The target was a copper resistance protein NlpE N-terminal domain-containing protein from Larsenimonas.

Target sequence: MLRKQLAGITGAMGIALLAGCASGGLEENSPYDQVQGNYAGVLPCADCSGIDTRLMIENQNDVSGTFTMKSKYLGKGDAKKNDPMVTEGQVMVMKDVGPNQYPIVYQLTGGDGTAVYNLLPLSNGNLQILSRDYTKIPSNTDLTLKRLK

Starting minibinder sequence: QDFLRYFNFSSPQAMRRAALWLEIDLAIGGIKPSSPKGRRIIREVYERVPEKYRKDFERRYRKYLQ

The two are predicted to dock like this:
């Protein structure tokens, strides 16, 4: 298995490149790269059957991100609610926040400076909506945006 | 009171986001819009909406504003 030794020496270069890749490779796996993608969920609605929510997050440069969110009321009669509410803005990585000291929370802030959501990344790739104080919201309602392919 | 901290009334888009937030927060709190508490919250938000932007909010919530 001498190819593994070459890959192992290249893998020592890969291991040394992990030391050297720390200068390059970790930037490609930034929190912004990790959260980049498309998400969907139906959020609770007090005066309708739900809010169809579609979220796209884009990594800009590994130190900033943007989002586009489309929200649509469900079950609001026959009215032509074909126009989803579109919100755009910035994604900020909040580190070590809240009483639980979450290592990473993604905060969405609208282009007008309006806070939108605090999103906790889950191990399955989904995003859970947190309170503004970075705590889990006690609710029987699903507050999760599911990652799409 | 927590509902109002995120509201920004600087544009029609911000008004529609405030309505979305209101729907979500009431649902999370288990507060029916038709209940006395729900009506008070809806009225409090409505009264903070600048007069020039109230039409869309009022049309959505008129039956709770009495």
């Amino acid at each position: 298995m001498l190819r593994k030794q070459l890959a192992g020496i290249t893998g020592a270069m890969g291991i040394a490149l992990l030391a050297g890749c720390a200068s390059g490779g970790l930037e490609e796996n930034s929190p912004y790269d990790q959260v980049q993608g498309n998400y969907a969920g139906v959020l609770p609605c007090a005066d309708c059957s739900g809010i169809d929510t579609r979220l796209m997050i884009e990594n800009q440069n590994d130190v900033s991100g943007t989002f586009t969110m489309k929200s649509k009321y469900l079950g609001k009669g026959d009215a032509k609610k074909n126009d989803p509410m579109v919100t755009e803005g910035q994604v900020m990585v909040m580190k070590d926040v809240g009483p639980n000291q979450y290592p990473i929370v993604y905060q969405l802030t609208g282009g007008d400076g309006t806070a939108v959501y605090n999103l906790l990344p889950l191990s399955n790739g989904n995003l859970q909506i947190l309170s503004r104080d970075y705590t889990k919201i006690p609710s029987n309602t699903d507050l999760t945006l599911k990652r799409l392919k | 009171q927590d509902f109002l901290r995120y509201f920004n009334f600087s544009s029609p888009q911000a008004m529609r986001r405030a309505a979305l937030w209101l729907e979500i927060d009431l649902a999370i709190g288990g507060i029916k819009p038709s209940s006395p508490k729900g009506r008070r919250i809806i009225r409090e938000v409505y009264e903070r909406v600048p007069e020039k932007y109230r039409k869309d909010f009022e049309r959505r919530y008129r039956k709770y504003l009495q």

All structures and effects described here came from computation, and none was measured experimentally.

## Round 1: R17N

R17N shortened an arginine in the binder's first helix that lay against target M85 and T87 and formed a salt bridge with D112. The predicted effect was positive, and the variant became the parent, the design on which further edits were made. N17 touched target V116, while binder W21 shifted from V116 to I129. The smaller, neutral residue may have let the helix settle better, outweighing the lost salt bridge.

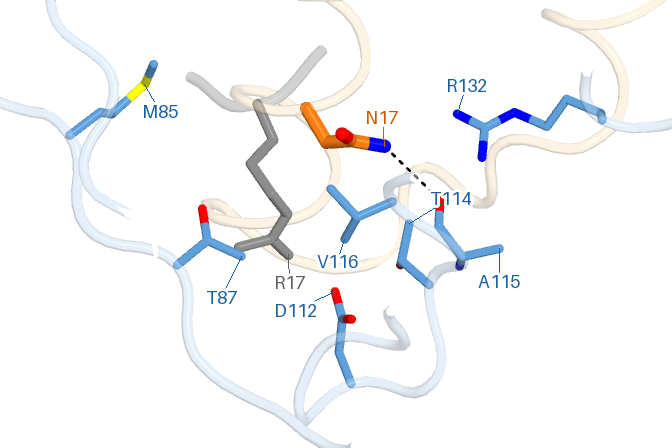
R17N, with the old side chain in gray, the new in orange, and target residues including M85, T87, D112 and V116 in blue. Here and below, any dashes link polar atoms that lie close in one sampled model; the text goes by what most predictions agree on, which may be fewer bonds.

## Round 2: A18F

A18F put an aromatic ring at a first-helix position with no steady target contact. Its predicted effect was negative, so the parent was kept. F18 found no partner either, and binder E23 and Y64 each lost a contact with target D47, suggesting that the added bulk acted indirectly.

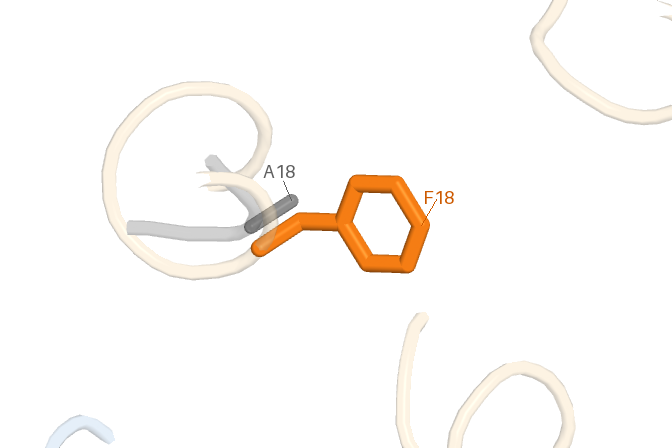
A18F, with no target residue near enough to be drawn.

## Round 3: F7L and I24V

F7L changed a loop residue that grazed target R132, and I24V trimmed a first-helix residue resting on target L43 and I51. Together they had a strongly negative predicted effect and were dropped. The binder could no longer be placed with confidence. Reduced hydrophobic packing was a plausible cause, but neither edit could be singled out.

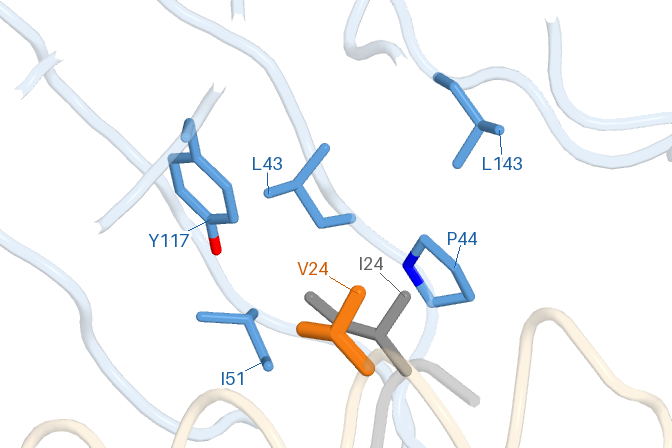
I24V beside target L43, P44 and I51.

## Round 4: W21E

Binder W21, in the first helix, hydrogen-bonded to the backbone of target V116 and lay against Y117, I129 and R132. W21E replaced it with an acid, and the predicted effect was strongly negative. No reliable binding arrangement emerged. Glutamate has neither the broad ring nor the hydrogen-bond donor of tryptophan, and probably could fill neither role.

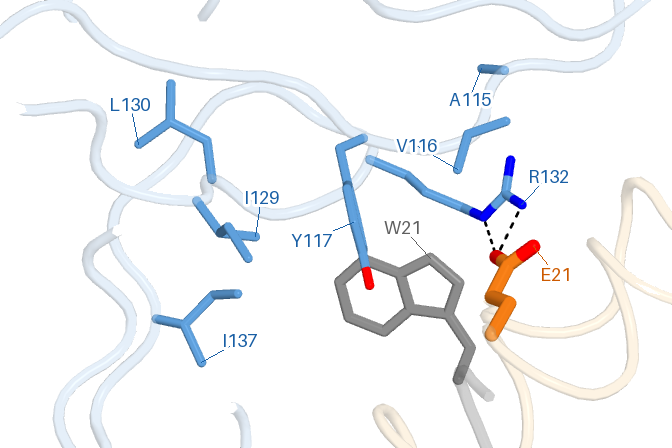
W21E among target V116, Y117, I129 and R132.

## Round 5: I28F

I28F enlarged a first-helix residue that touched target I137 and L143. This had a large negative predicted effect, and the parent stayed. The binder's position became uncertain, perhaps because this hydrophobic patch had room for a branched aliphatic chain but not for a rigid ring.

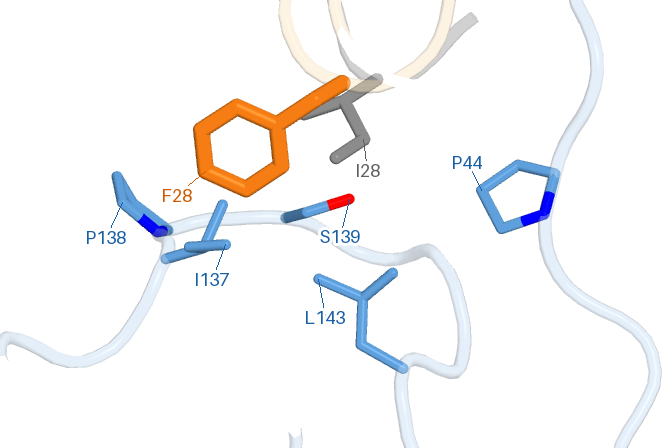
I28F near target P44, I137 and L143, with the variant laid onto the parent's pose.

## Round 6: W21R

W21R exchanged the tryptophan that met target V116, Y117, I129 and R132 for a long, basic side chain. The predicted effect was negative, and tryptophan was retained. R21 preserved the V116 backbone bond and the Y117 contact, which may explain why it fared better than glutamate. However, it lost I129 and brought a positive charge close to R132. Binder S11 also lost its hydrogen bond to target D112.

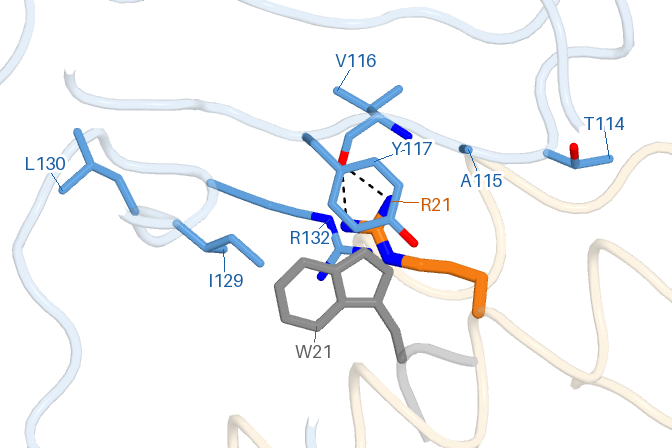
W21R among target V116, Y117, I129 and R132.

## Round 7: N8R and A19Y

N8R altered a loop residue hydrogen-bonded to target T114, while A19Y enlarged a first-helix residue that brushed target Y73. The pair had a positive predicted effect, and both entered the parent. R8 and Y19 made only glancing contact with those same partners. Elsewhere, binder Q13 and R16 gained hydrogen bonds to the target backbone at E88 and V86, respectively, and N17 reached target T114. The benefit thus seemed indirect and could not be assigned to either edit.

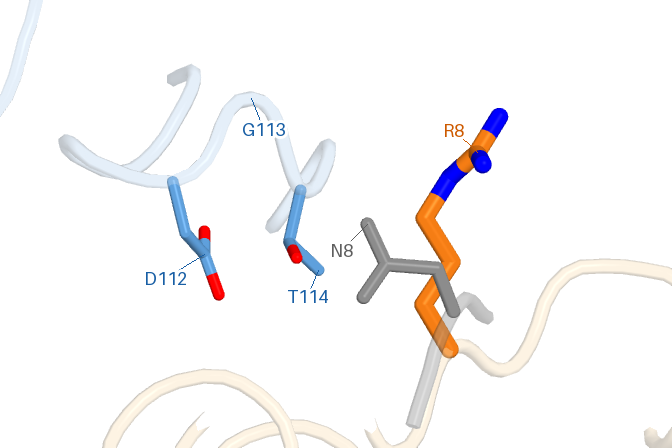
N8R beside target D112, G113 and T114.

## Round 8: L20N

Binder L20 sat in the first helix against target I51, S71 and Y73. L20N made it polar at a similar size, with a strongly negative predicted effect. N20 hydrogen-bonded to Y73 but gave up the leucine's packing, and binder Y6 lost its bond to target D133. The new polar contacts probably could not repay the loss of hydrophobic burial.

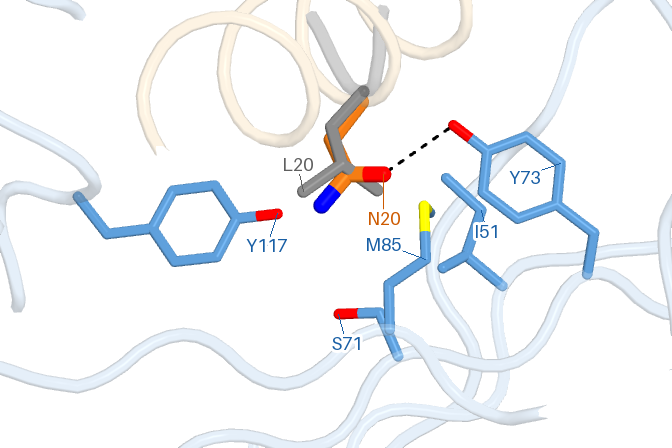
L20N facing target I51, S71 and Y73.

## Round 9: E23Q

E23Q neutralized a first-helix glutamate that touched target C45 and D47 and hydrogen-bonded to the backbone of A46 and D47, despite the like charge of D47. The effect was predicted to be negative, and the edit was set aside. Q23 kept the backbone bonds and added a bond to D47, so the local contacts did not explain the result. Farther away, binder R16 and N17 lost their bonds to the target backbone.

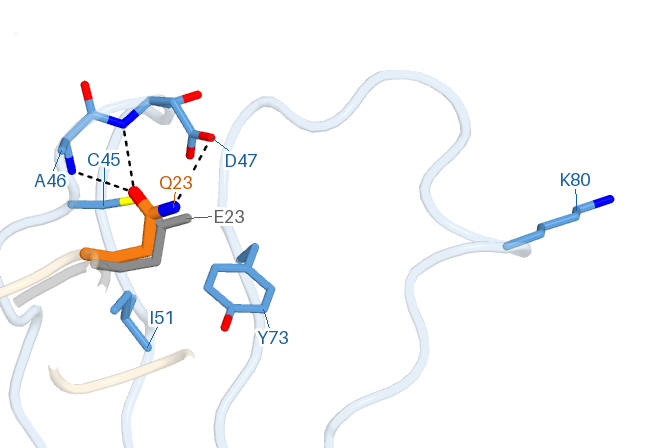
E23Q at the target loop of C45, A46 and D47.

## Round 10: L20I

L20I moved the branch point of the side chain lying against target I51, S71 and Y73. With a positive predicted effect, this variant became the parent. I20 leaned on target M85 instead, while several contacts lapsed, including that of binder I24 with target I51. Isoleucine may have suited the shape of this largely nonpolar surface, although the contacts alone did not account for the gain.

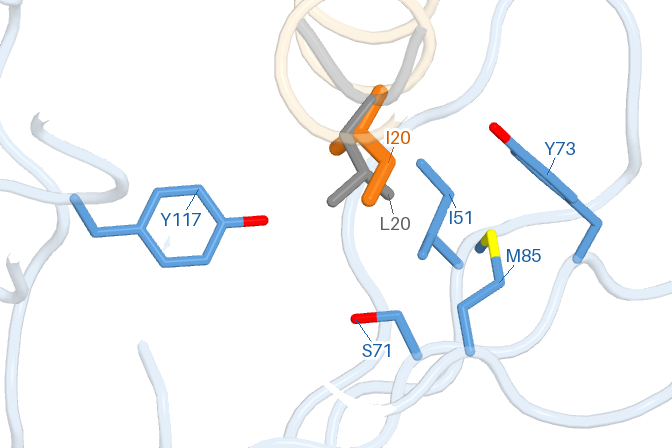
L20I among target I51, S71, Y73 and M85.

## Round 11: W21Q and Y61F

W21Q removed the ring that engaged target V116, Y117, I129 and R132, and Y61F took the hydroxyl from a third-helix residue without steady target contact. Their joint predicted effect was strongly negative. Q21 made only a hydrogen bond to R132, F61 remained unengaged, and binder Y6 and S11 let go of target D133 and D112. Earlier rounds pointed to the missing tryptophan, though Y61F may have contributed.

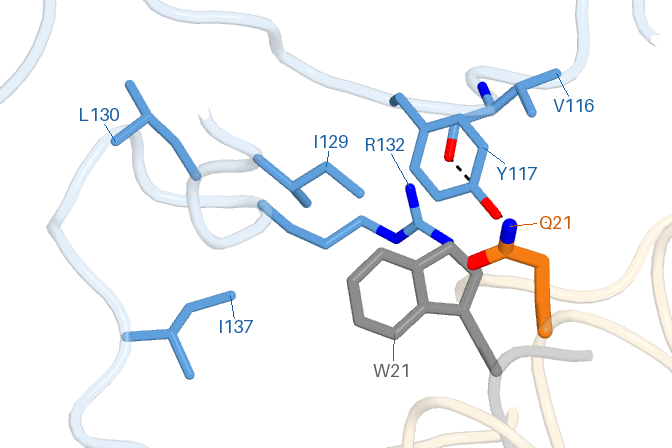
W21Q near target V116, Y117, I129 and R132.

## Round 12: Y6R and Y64N

Y6R replaced a loop tyrosine that rested on target R132 and D133 and hydrogen-bonded to the latter. Y64N replaced a third-helix tyrosine that touched and hydrogen-bonded to target D47. A large negative effect was predicted, and neither edit was kept. R6 only skimmed target A115, N64 had no steady partner, and binder D25 lost its salt bridge to R132. The tyrosines probably supplied useful reach and packing, but their separate shares were unresolved.

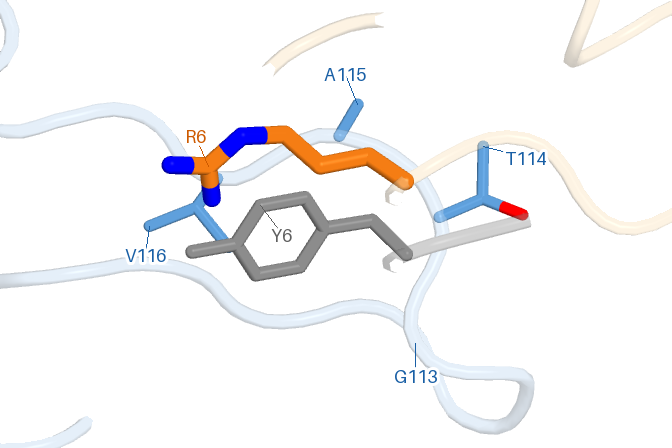
Y6R near target T114, A115 and V116, with the old binder laid onto the new pose.

## Round 13: I24M

In the parent, binder I24 made only light contact with target L43, P44, I51 and Y117. I24M gave it a longer, more flexible chain, and the predicted effect was negative. M24 pressed more closely on L43 and P44, but the salt bridge from binder D25 to target R132 disappeared. Closer packing here may have disturbed the neighboring fit.

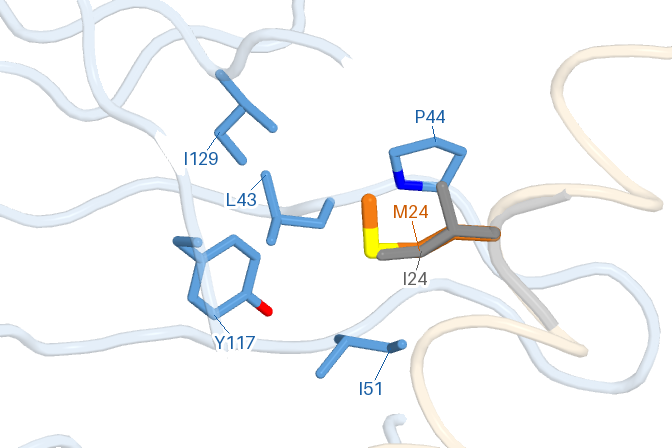
I24M beside target L43, P44, I51 and Y117.

## Round 14: I20V

I20V removed a carbon from the isoleucine resting on target M85. The predicted effect was about neutral, and the parent kept isoleucine. V20 lightly touched target I51, Y73, M85 and Y117, while binder N17 regained target T114. A smaller side chain seemed tolerable here as long as it stayed nonpolar.

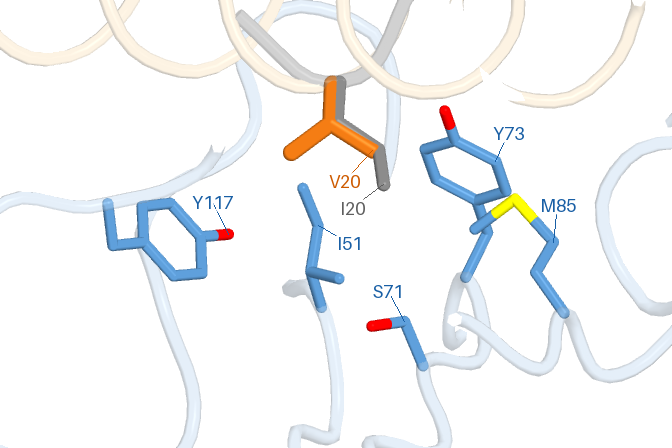
I20V among target I51, Y73, M85 and Y117.

## Round 15: W21Q and E23Q

W21Q and E23Q placed amides at two first-helix positions, one contacting target V116, Y117, I129 and R132, the other the target loop from C45 to D47. The predicted effect of the combination was strongly negative. Q21 retained only Y117, whereas Q23 kept its backbone bonds. As in round 11, binder Y6 and S11 lost target D133 and D112, suggesting that the tryptophan also helped to position the binder's loop.

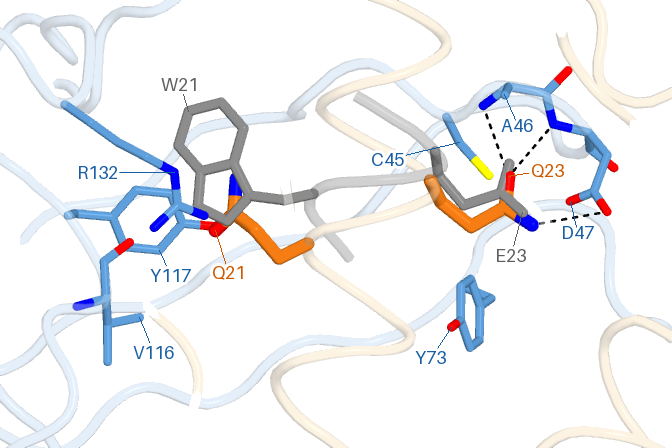
E23Q and W21Q with target C45, A46, D47, V116, Y117 and R132.

## Round 16: L26V

L26V shortened a first-helix leucine that lay against target A46. The predicted effect was negative and large, so leucine stayed. The complex could not be modelled confidently, leaving the cause uncertain. Valine's shorter reach and weaker preference for helices could both have mattered.

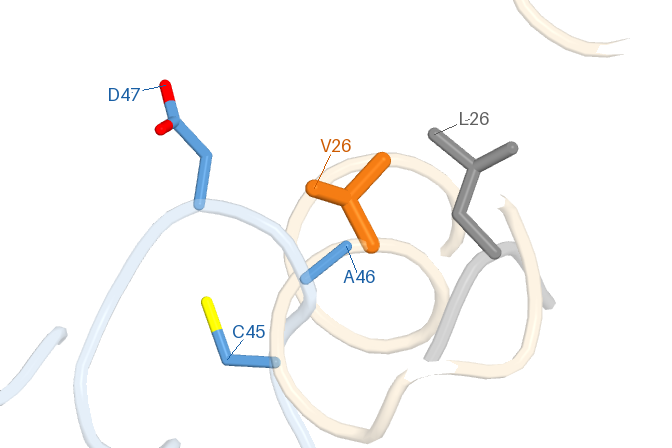
L26V near target C45, A46 and D47, with the variant laid onto the parent's pose.

## Round 17: I20K

I20K introduced a charge where the binder's isoleucine met target M85. It had a strongly negative predicted effect, and no dependable placement of the binder was found. Burying lysine near target I51, Y73 and M85 would probably be costly, consistent with asparagine faring poorly where leucine, isoleucine and valine were accepted.

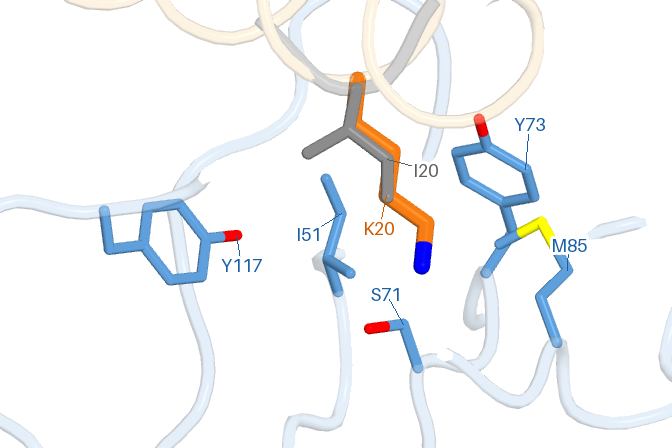
I20K near target I51, Y73 and M85, with the variant laid onto the parent's pose.

## Round 18: E23Q and D25E

E23Q changed the glutamate bonded to the backbone of target A46 and D47, and D25E lengthened the first-helix aspartate paired with target R132. The prediction was a negative effect, and the parent stood. Q23 again held the loop, but E25 made no steady contact, and binder Y64 lost its bond to D47. The salt bridge appeared sensitive to side-chain length, although E23Q had been unfavorable alone and the cost of D25E was not isolated.

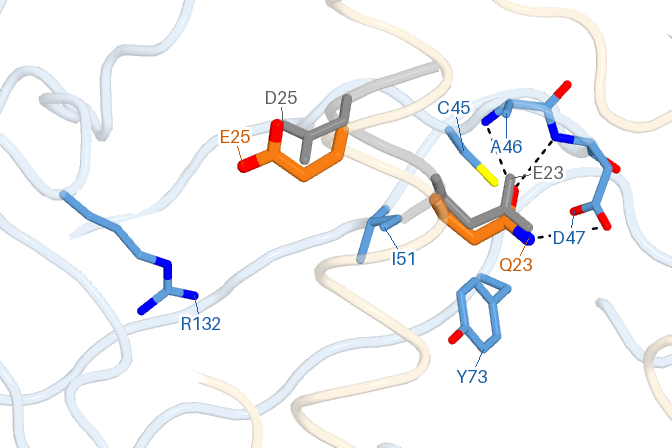
E23Q and D25E with target C45, A46, D47 and R132.

## Round 19: E23L

E23L put a hydrocarbon in place of the carboxylate at the target loop from C45 to D47. The predicted effect was strongly negative, and the edit was discarded. L23 touched target C45, D47 and Y73 and kept the backbone-to-backbone bond with A46, but the side-chain hydrogen bonds were gone. Binder Y6 and W21 also lost target D133 and I129, respectively. Since glutamine kept those bonds and cost less, the loop probably needed a hydrogen-bond acceptor, preferably a charged one.

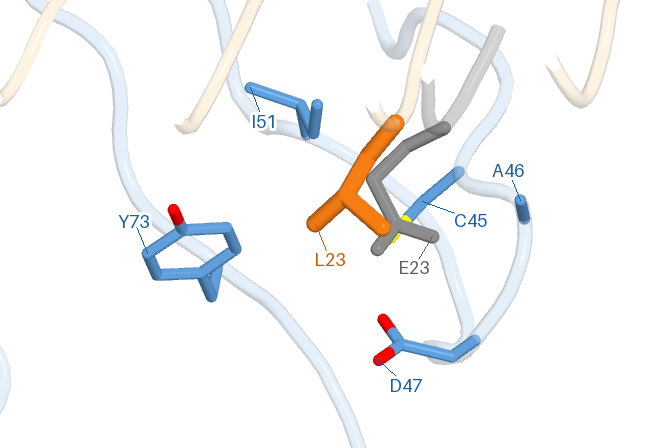
E23L beside target C45, A46, D47 and Y73.

## The resulting design and the target's preferences

The best design was the parent from round 10, carrying N8R, R17N, A19Y and L20I. Their combined predicted effect relative to the start was strongly positive, and the interface was modelled with confidence.

Final sequence: QDFLRYFRFSSPQAMRNAYIWLEIDLAIGGIKPSSPKGRRIIREVYERVPEKYRKDFERRYRKYLQ

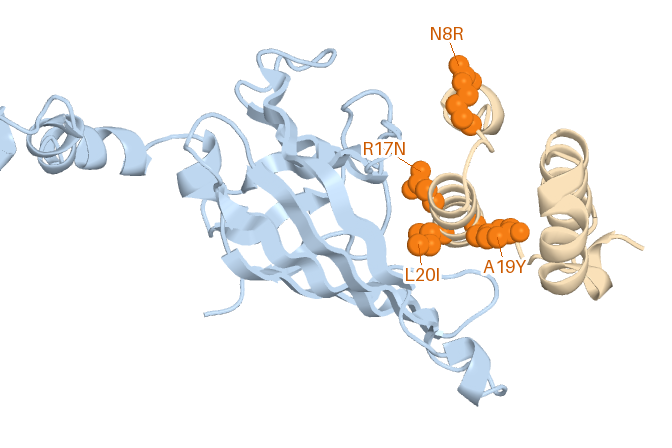
The final complex, with the target in pale blue, the binder in pale orange and side chains that differ from the start as orange spheres.

The predictions favored an interface carried by the binder's first helix. Position 21 did best with tryptophan, which spanned target Y117, I129 and R132 while bonding to the V116 backbone. Position 23 favored glutamate against the backbone of target A46 and D47, despite the nearby like charge. Position 20 called for an aliphatic residue, with isoleucine and valine about equal, and position 17 preferred asparagine to arginine. Binder I24, L26 and I28 were best left in their original hydrophobic shapes. Around this core, binder Y6, D25 and Y64 appeared to lend support through target D133, R132 and D47, though they were edited only in pairs.

The predictions argued against polar or charged residues at binder position 20, any tested replacement of W21, a nonpolar residue at 23, valine at 26, and aromatic bulk at 18 or 28.